The target was the N-terminal of MaoC-like dehydratase domain-containing protein from Chloroflexota.

Target sequence: MNVLDAEIGQNYGPYELKFEDKNINDYINCVTFPENKEIYNEYLPPFLVIALALSNLIEEIQLFNIGLEAVHSGQEVTWNREIYSNEIIYAKGKLSSKKSIKKSLFLVFLVEYTDKKDEIVGSSVSKIILNEK

Starting nanobody, numbered sequentially along the chain: EVQLVESGGGLVQAGGSLGLSCSASGLPVVAVLMGWYRQAPGKQREFVARIDFMAGIKYADTVKGRFTISRDNAKNTVYLQMNSLKPEDTAVYYCSSLTPSLSIYWGQGTLVTVSS

Structure prediction before any mutation:
């Protein structure tokens, strides 16, 4: 069911986010300066966790199929602790706001991140605007 | 400027195989979600396969076991190996990408025709 039919409170996921060393290194080498790489030997980059969760969410809401242009208009995040490399993180999404204004649809998703012990390690708020092309 | 260019489409007999390539420029395939969609005449565009930036792979049920998506980060290219092709696989195949900023890019498509 795509997001156009979704109601506020709709749940998404859970998504199992796995981070293998080779893939982390390939990503970091692409997006960061060499001097910053040693910081991420022990800990995952926080934005990587959010980005992977959002990519799963975008697939579940079928954004590719609805023919609207998406704009990522806001991102907020709170981490309760650092996330270690090779740690498995679970992400659960919820549609917390859906407002239509003229030709635009304003969406807010809340995402809760937990570890394998089901303890909350963080949360994020993603704001997305869908526009007619 | 982001460009996605598909190649490898053509005519193939049922039961045959065909490999598609999607060459990207303006974005690194290692840092985005890359996917394949297809659209047959008179039908909606449908999901085929995707690979995310942590190498997570998903397939549509209709192609599982027959199609394989892969990526070559050094060549900045994504592939779709299609085996055991059926006439129902006839479509224009589109490469897609989703950036972390939620921008979606599409290629122009490559036609695959599977004859009986």
């Amino acid at each position: 069911m795509n997001v156009l039919d979704a109601e506020i409170g709709q749940n998404y996921g859970p998504y199992e986010l796995k981070f293998e060393d080779k893939n982390i290194n390939d990503y970091i080498n692409c997006v960061t300066f060499p001097e910053n790489k040693e910081i991420y030997n022990e800990y995952l980059p926080p934005f990587l966790v959010i980005a992977l969760a959002l990519s799963n969410l975008i697939e579940e809401i079928q954004l590719f199929n609805i023919g609207l242009e998406a704009v990522h208009s806001g991102q907020e995040v709170t981490w309760n602790r650092e996330i270690y490399s090779n740690e498995i993180i679970y992400a659960k999404g919820k549609l917390s706001s859906k407002k239509s204004i003229k030709k635009s649809l304003f969406l807010v998703f809340l995402v809760e991140y937990t570890d394998k012990k089901d303890e909350i390690v963080g949360s994020s708020v993603s704001k997305i605007i869908l526009n007619e092309k | 400027e982001v460009q996605l260019v598909e190649s490898g489409g053509g005519l193939v007999q049922a039961g045959g195989s065909l490999g598609l390539s999607c060459s990207a420029s303006g974005l690194p395939v290692v840092a985005v979600l890359m996917g394949w969609y297809r659209q047959a005449p008179g039908k909606q565009r449908e999901f085929v396969a995707r690979i995310d930036f942590m190498a997570g792979i998903k397939y549509a049920d209709t192609v599982k076991g027959r199609f394989t998506i892969s990526r070559d980060n050094a060549k900045n290219t994504v592939y779709l190996q299609m085996n055991s092709l059926k006439p129902e696989d006839t479509a224009v195949y589109y490469c897609s990408s989703l950036t972390p900023s939620l921008s979606i890019y599409w290629g122009q498509g490559t036609l695959v025709t599977v004859s009986s």

All structures and binding effects described here were predicted by computation, not measured.

The first variant changed leucine 102 to lysine in the binder's CDR3, where the leucine had packed against target Ile58, His72 and Ile128. The predicted effect was a large drop in affinity. No reliable binding pose emerged, probably because this largely hydrophobic site could not compensate a buried charge. The starting design remained the current lead.

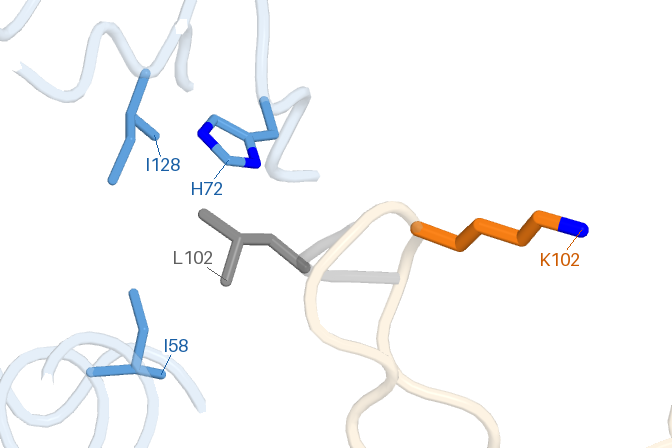
Leucine 102 to lysine is overlaid on the earlier pose, with the old side chain gray, the new one orange and target Ile58, His72 and Ile128 blue. Here and below, any dashes link polar atoms that lie close in one sampled model; the text follows the consensus of the predictions, so the two can differ.

Two CDR1 mutations followed, proline 28 to leucine and alanine 31 to isoleucine, at positions that had touched target Cys30 and Tyr27, respectively. Built from the current lead, this variant was predicted to be a far weaker binder. It had no dependable pose. Losing proline's rigidity or crowding the target helix could each have been responsible.

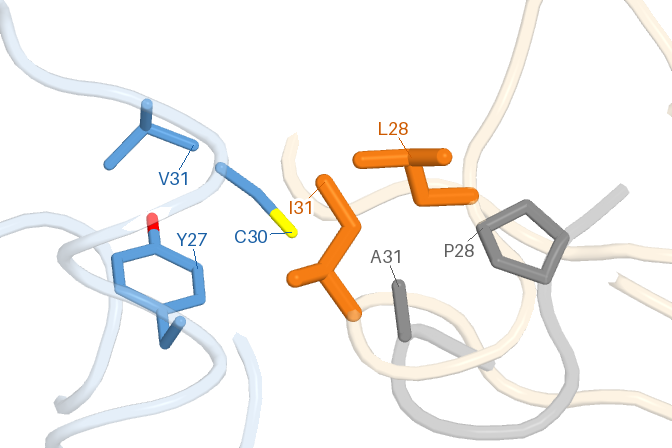
Proline 28 to leucine and alanine 31 to isoleucine appear with target Tyr27, Cys30 and Val31.

Leucine 102 to isoleucine revisited the site formed by target Ile58, His72 and Ile128. The model suggested that it left affinity higher than before. Ile102 kept Ile58 and His72 and traded Ile128 for Leu54, while binder Lys58 lost its salt bridge to target Glu59. With size and hydrophobicity unchanged, the branch nearer the backbone probably fitted better. This variant became the current lead.

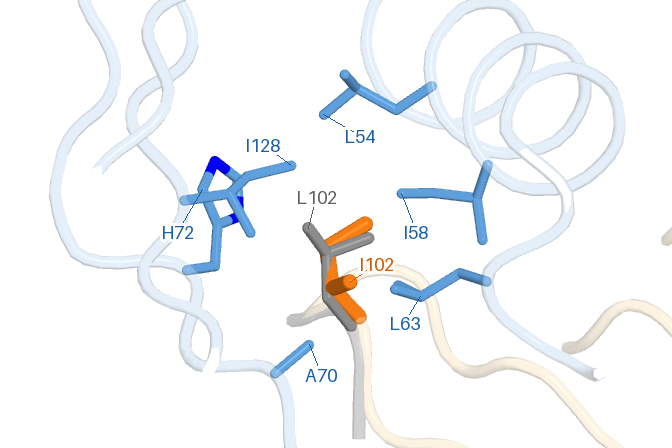
Leucine 102 to isoleucine is shown among target Leu54, Ile58, His72 and Ile128.

In CDR2, phenylalanine 53 to valine replaced a ring that lay against target Tyr27, Leu48, Ala51 and Leu52. The mutation lowered predicted affinity. Val53 no longer reached Tyr27, and binder Met54 lost its backbone hydrogen bond to target Asn23. Other contacts shifted, including a new backbone hydrogen bond from binder Ser101 to target His72, but apparently could not make up for an underfilled hydrophobic patch.

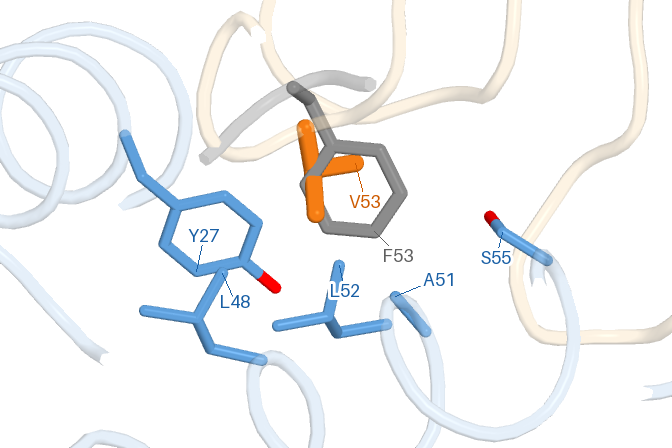
Phenylalanine 53 to valine is shown with target Tyr27, Leu48, Ala51 and Leu52.

Alanine 55 to glycine in CDR2 was paired with serine 97 to glycine in CDR3. The old residues had only grazed target Asn23 and Phe64, respectively. This variant was modelled as a weaker binder than the current lead. The glycines kept those marginal contacts and CDR3 gained some packing, so the contacts did not explain the loss. Added backbone flexibility may have been the cost.

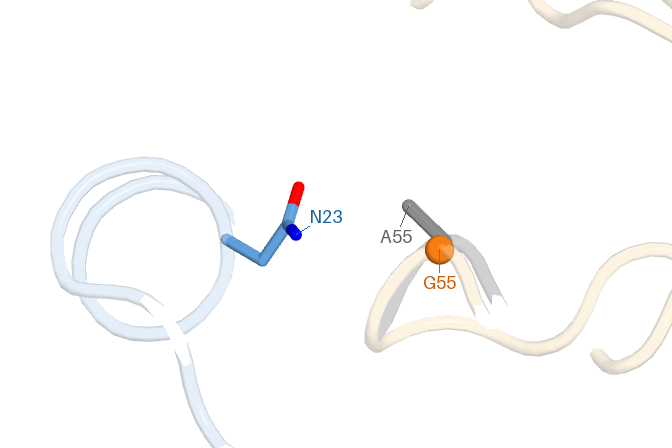
Alanine 55 to glycine is shown beside target Asn23.

Another variant combined proline 100 to asparagine with serine 103 to arginine, both in CDR3. The proline had brushed target Tyr27, Ala51 and His72, and the serine had no steady partner. The model put affinity higher than before. Asn100 hydrogen-bonded to Tyr27 and packed against Ala51, Arg103 came just within reach of target Glu69, and binder Met54 lost contact with target Leu48. The hydrogen bond was a plausible source of the gain, although neither mutation was tested alone. Both were carried forward in the current lead.

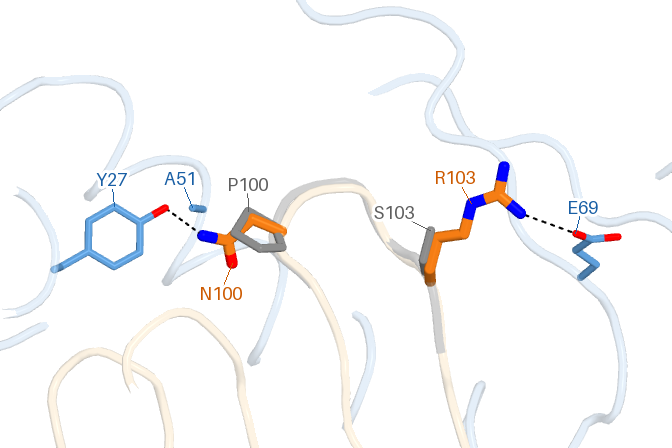
Proline 100 to asparagine and serine 103 to arginine appear with target Tyr27, Ala51 and Glu69.

Aspartate 52 to glutamate came with phenylalanine 53 to threonine. Both CDR2 residues had touched target Leu52, and the ring also met Tyr27, Leu48 and Ala51. Together the mutations sharply lowered predicted affinity. The complex could not be modelled with confidence. A small polar threonine probably covered the hydrophobic patch poorly, though the longer acid may also have interfered.

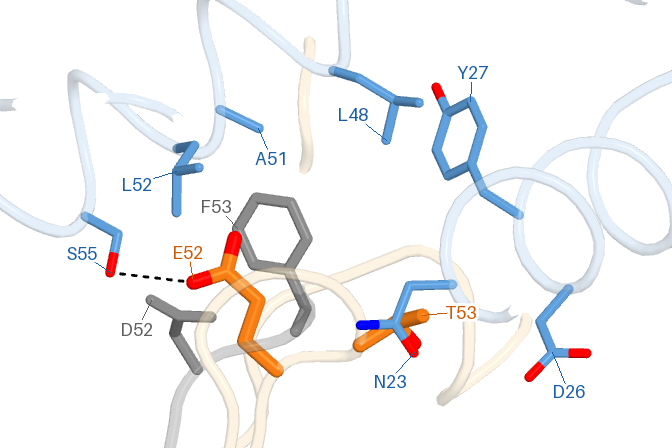
Aspartate 52 to glutamate and phenylalanine 53 to threonine appear with target Tyr27, Leu48, Ala51 and Leu52.

Methionine 54 to tryptophan was combined with isoleucine 102 to leucine. The CDR2 methionine had nestled among target Phe19, Asn23, Ile24, Tyr27 and Leu52, and the isoleucine against Leu54, Ile58 and His72. This variant was predicted to bind far more weakly than the current lead. It yielded no reliable pose. Since the starting design had accommodated Leu102, the bulky tryptophan was the likelier cause.

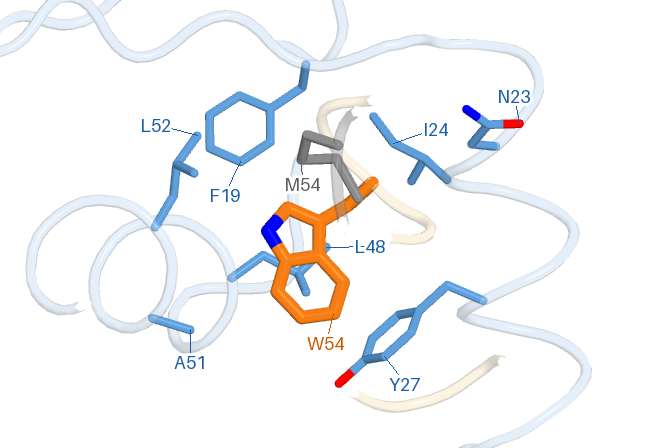
Methionine 54 to tryptophan is shown among target Phe19, Asn23, Ile24, Tyr27 and Leu52.

Serine 96 to tyrosine and isoleucine 102 to serine altered two CDR3 sites, the first against target Phe64 and the second against Leu54, Ile58 and His72. The model left affinity far lower than before. With no trustworthy pose, the cause was open: tyrosine may have crowded Phe64, or serine may have left a hydrophobic site unfilled.

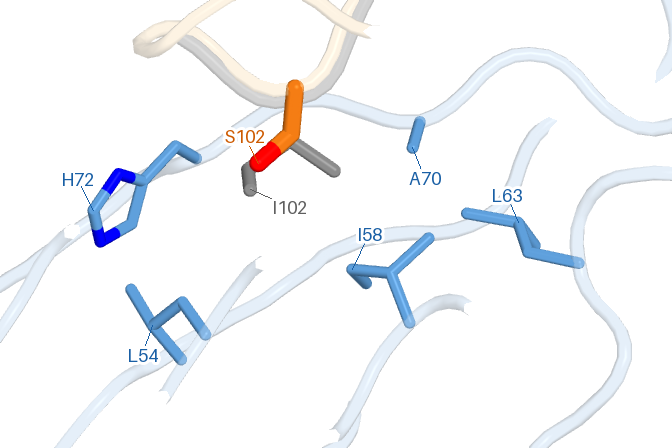
Isoleucine 102 to serine is overlaid on the earlier pose near target Leu54, Ile58 and His72.

Serine 96 to phenylalanine and isoleucine 102 to histidine addressed the same sites, facing target Phe64 and the cluster around Ile58. The predicted result was a steep fall in affinity. No dependable pose was found. A ring at position 96 was common to both pairs, but each also put a polar residue at 102, so the effects could not be separated.

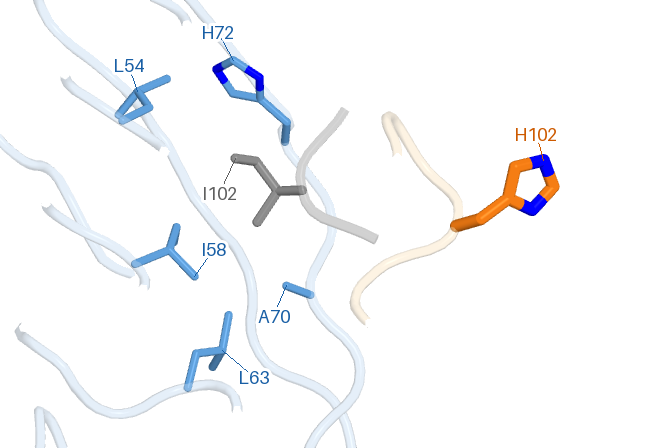
Isoleucine 102 to histidine is overlaid on the earlier pose near target Leu54, Ile58 and His72.

Leucine 33 to methionine in CDR1 accompanied phenylalanine 53 to tyrosine. The leucine had rested on target Glu59, and the phenylalanine on Tyr27, Leu48, Ala51 and Leu52. Against the current lead, this variant was the weaker predicted binder. Met33 additionally reached target Ser55 and Phe64. Tyr53 lost Leu48, which binder Met54 picked up, and binder Asn100 lost Ala51. The added hydroxyl may have suited the hydrophobic patch poorly, but the methionine could not be excluded.

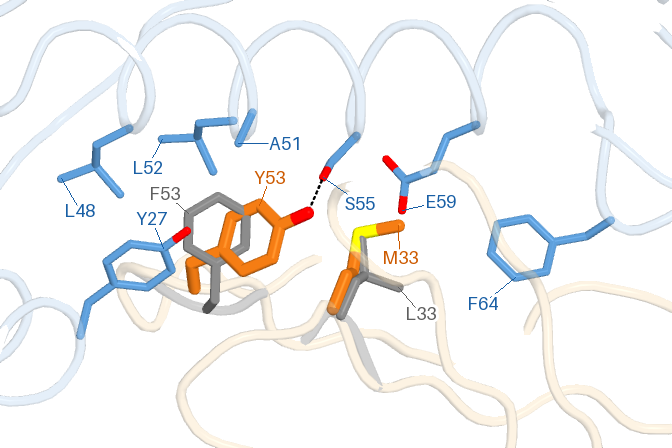
Leucine 33 to methionine and phenylalanine 53 to tyrosine appear with target Tyr27, Leu48, Leu52, Glu59 and Phe64.

Isoleucine 104 to tyrosine changed a CDR3 residue that packed against target Leu63 and Phe64. The model suggested that affinity stayed about where it was. Tyr104 added target Ile58, and binder Ile102 gained Ala70 and Ile128. However, binder Ser96 and Leu98 lost Phe64, and Asn100 lost Ala51. The ring seemed to redistribute packing without improving it, and the current lead kept its isoleucine.

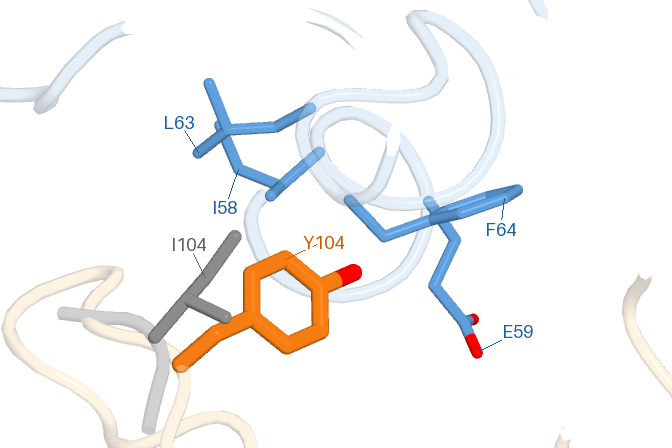
Isoleucine 104 to tyrosine is shown with target Ile58, Leu63 and Phe64.

Serine 101 to leucine replaced a CDR3 residue that only skimmed target His72. It cut predicted affinity severely. Leu101 still hardly met His72, binder Asn100 lost target Ala51, and binder Leu33 and Met54 gained a little packing. These shifts did not explain so large a loss. The loop may have needed a small or polar residue here to hold its shape.

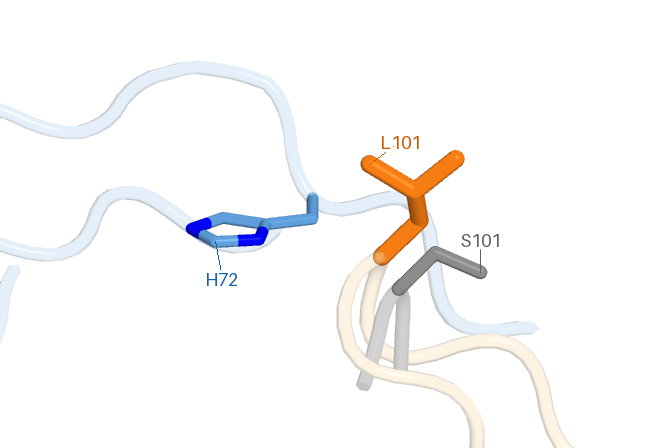
Serine 101 to leucine is shown beside target His72.

Alanine 55 to glycine was next paired with asparagine 100 to proline. The alanine had grazed target Asn23, while the asparagine hydrogen-bonded to Tyr27 and packed against Ala51. This variant was computed to bind more weakly than the current lead. Gly55 still grazed Asn23, but Pro100 made only glancing contacts and no hydrogen bond. That supported a role for Asn100, although Gly55 had also appeared in an earlier weakened variant.

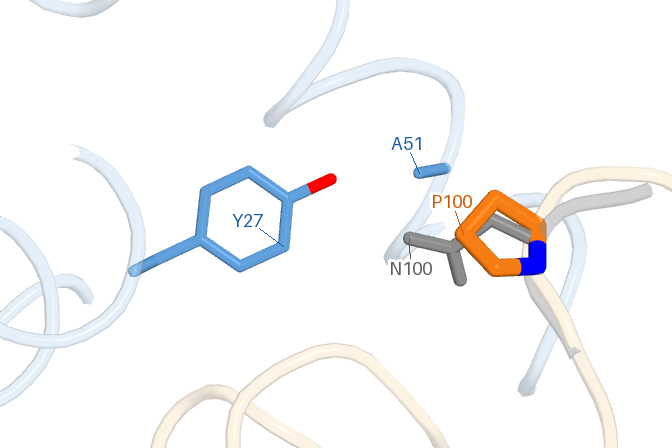
Asparagine 100 to proline is shown with target Tyr27 and Ala51.

Methionine 54 to tyrosine, on its own, replaced the residue that sat among target Phe19, Asn23, Ile24, Tyr27 and Leu52 and made a backbone hydrogen bond to Asn23. The model placed affinity far lower than before. No reliable pose remained. As with tryptophan, a rigid ring probably could not fit where the slender, flexible methionine had.

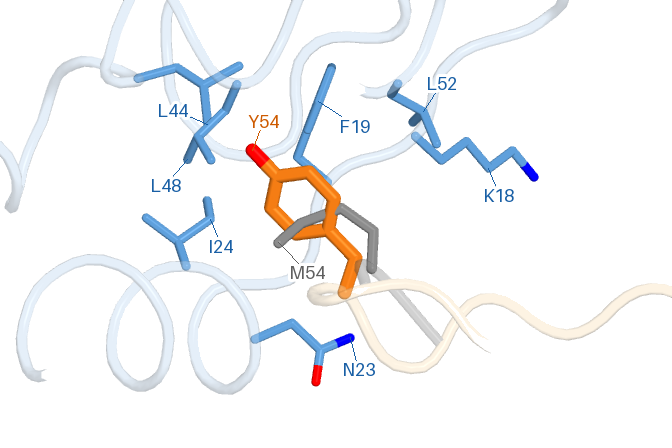
Methionine 54 to tyrosine is shown among target Phe19, Asn23, Ile24 and Leu52.

Alanine 31 to leucine came with isoleucine 102 to proline. The alanine had touched target Tyr27, and the isoleucine Leu54, Ile58 and His72. The pair greatly reduced predicted affinity. The binder could not be placed with confidence. Leucine may have been too large beside Tyr27, or proline may have distorted CDR3 and given up hydrophobic packing.

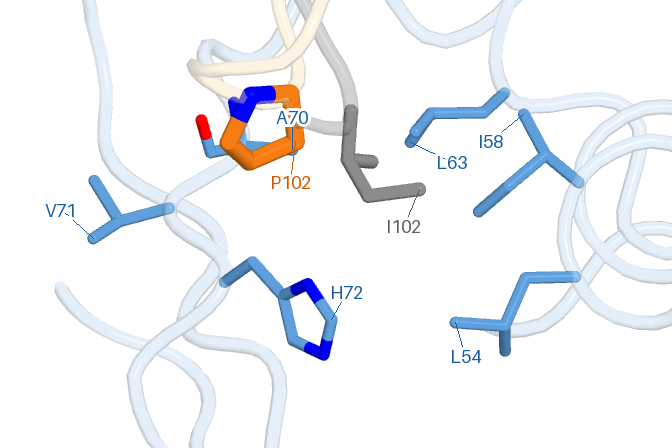
Isoleucine 102 to proline is overlaid on the earlier pose near target Leu54, Ile58 and His72.

Proline 28 to valine was combined with serine 101 to glycine. The proline had packed against target Cys30, and the serine lightly touched His72. This variant was predicted to be a far weaker binder than the current lead. It had no dependable pose. Either mutation could have loosened its loop, and neither was tested alone.

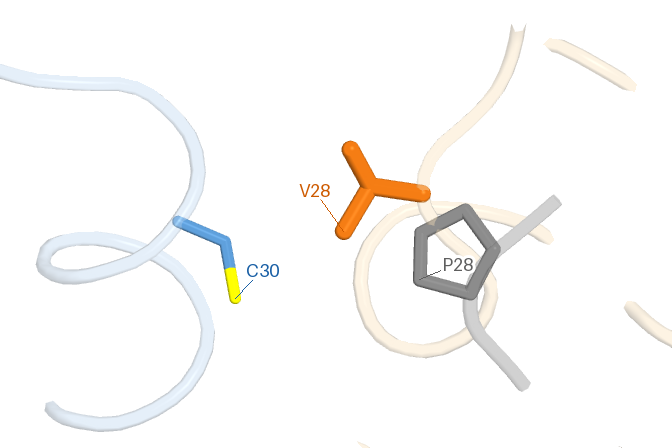
Proline 28 to valine is shown beside target Cys30.

The best design overall carried leucine 102 to isoleucine, proline 100 to asparagine and serine 103 to arginine. It had a confidently modelled interface and was predicted to bind far better than the starting nanobody.

Final sequence: EVQLVESGGGLVQAGGSLGLSCSASGLPVVAVLMGWYRQAPGKQREFVARIDFMAGIKYADTVKGRFTISRDNAKNTVYLQMNSLKPEDTAVYYCSSLTNSIRIYWGQGTLVTVSS

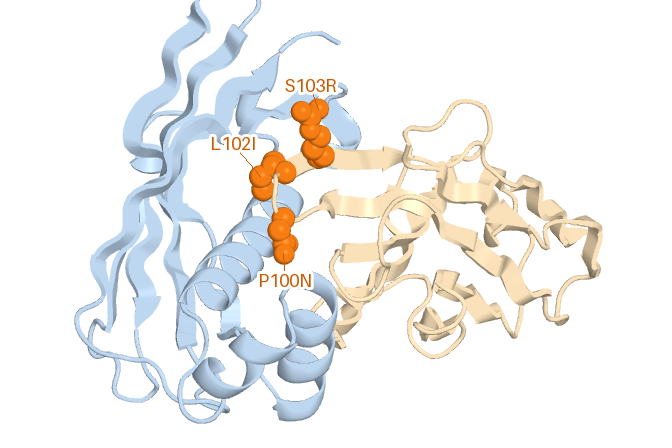
The final complex is shown with the target pale blue, the binder pale orange and side chains that differ from the start as orange spheres.

The predictions favored closely fitted hydrophobic side chains on this largely helical surface. In CDR2, that meant phenylalanine at 53 over target Tyr27, Leu48, Ala51 and Leu52, and flexible methionine at 54 reaching toward Phe19 and Ile24. In CDR3, it meant isoleucine at 102 against target Leu54, Ile58 and His72. Binder Tyr37, Ser96, Leu98, Ile104 and Trp106 surrounded target Phe64, and position 104 tolerated tyrosine.

Polar contacts complemented this packing. The predictions favored Asn100, hydrogen-bonded to target Tyr27, in combination with Arg103. In the final model, binder Arg50 formed a salt bridge with target Glu59, binder Arg50 and Lys58 hydrogen-bonded to target Asn56, and binder Arg45 hydrogen-bonded to the Phe64 backbone, though those binder positions were never varied.

Single mutations argued against lysine at 102, valine at 53, tyrosine at 54 and leucine at 101. Paired mutations suggested, less firmly, keeping Pro28, keeping positions 31 and 96 small, and avoiding polar residues at 102 and new glycines in the loops. Additional contacts alone did not reliably raise predicted affinity.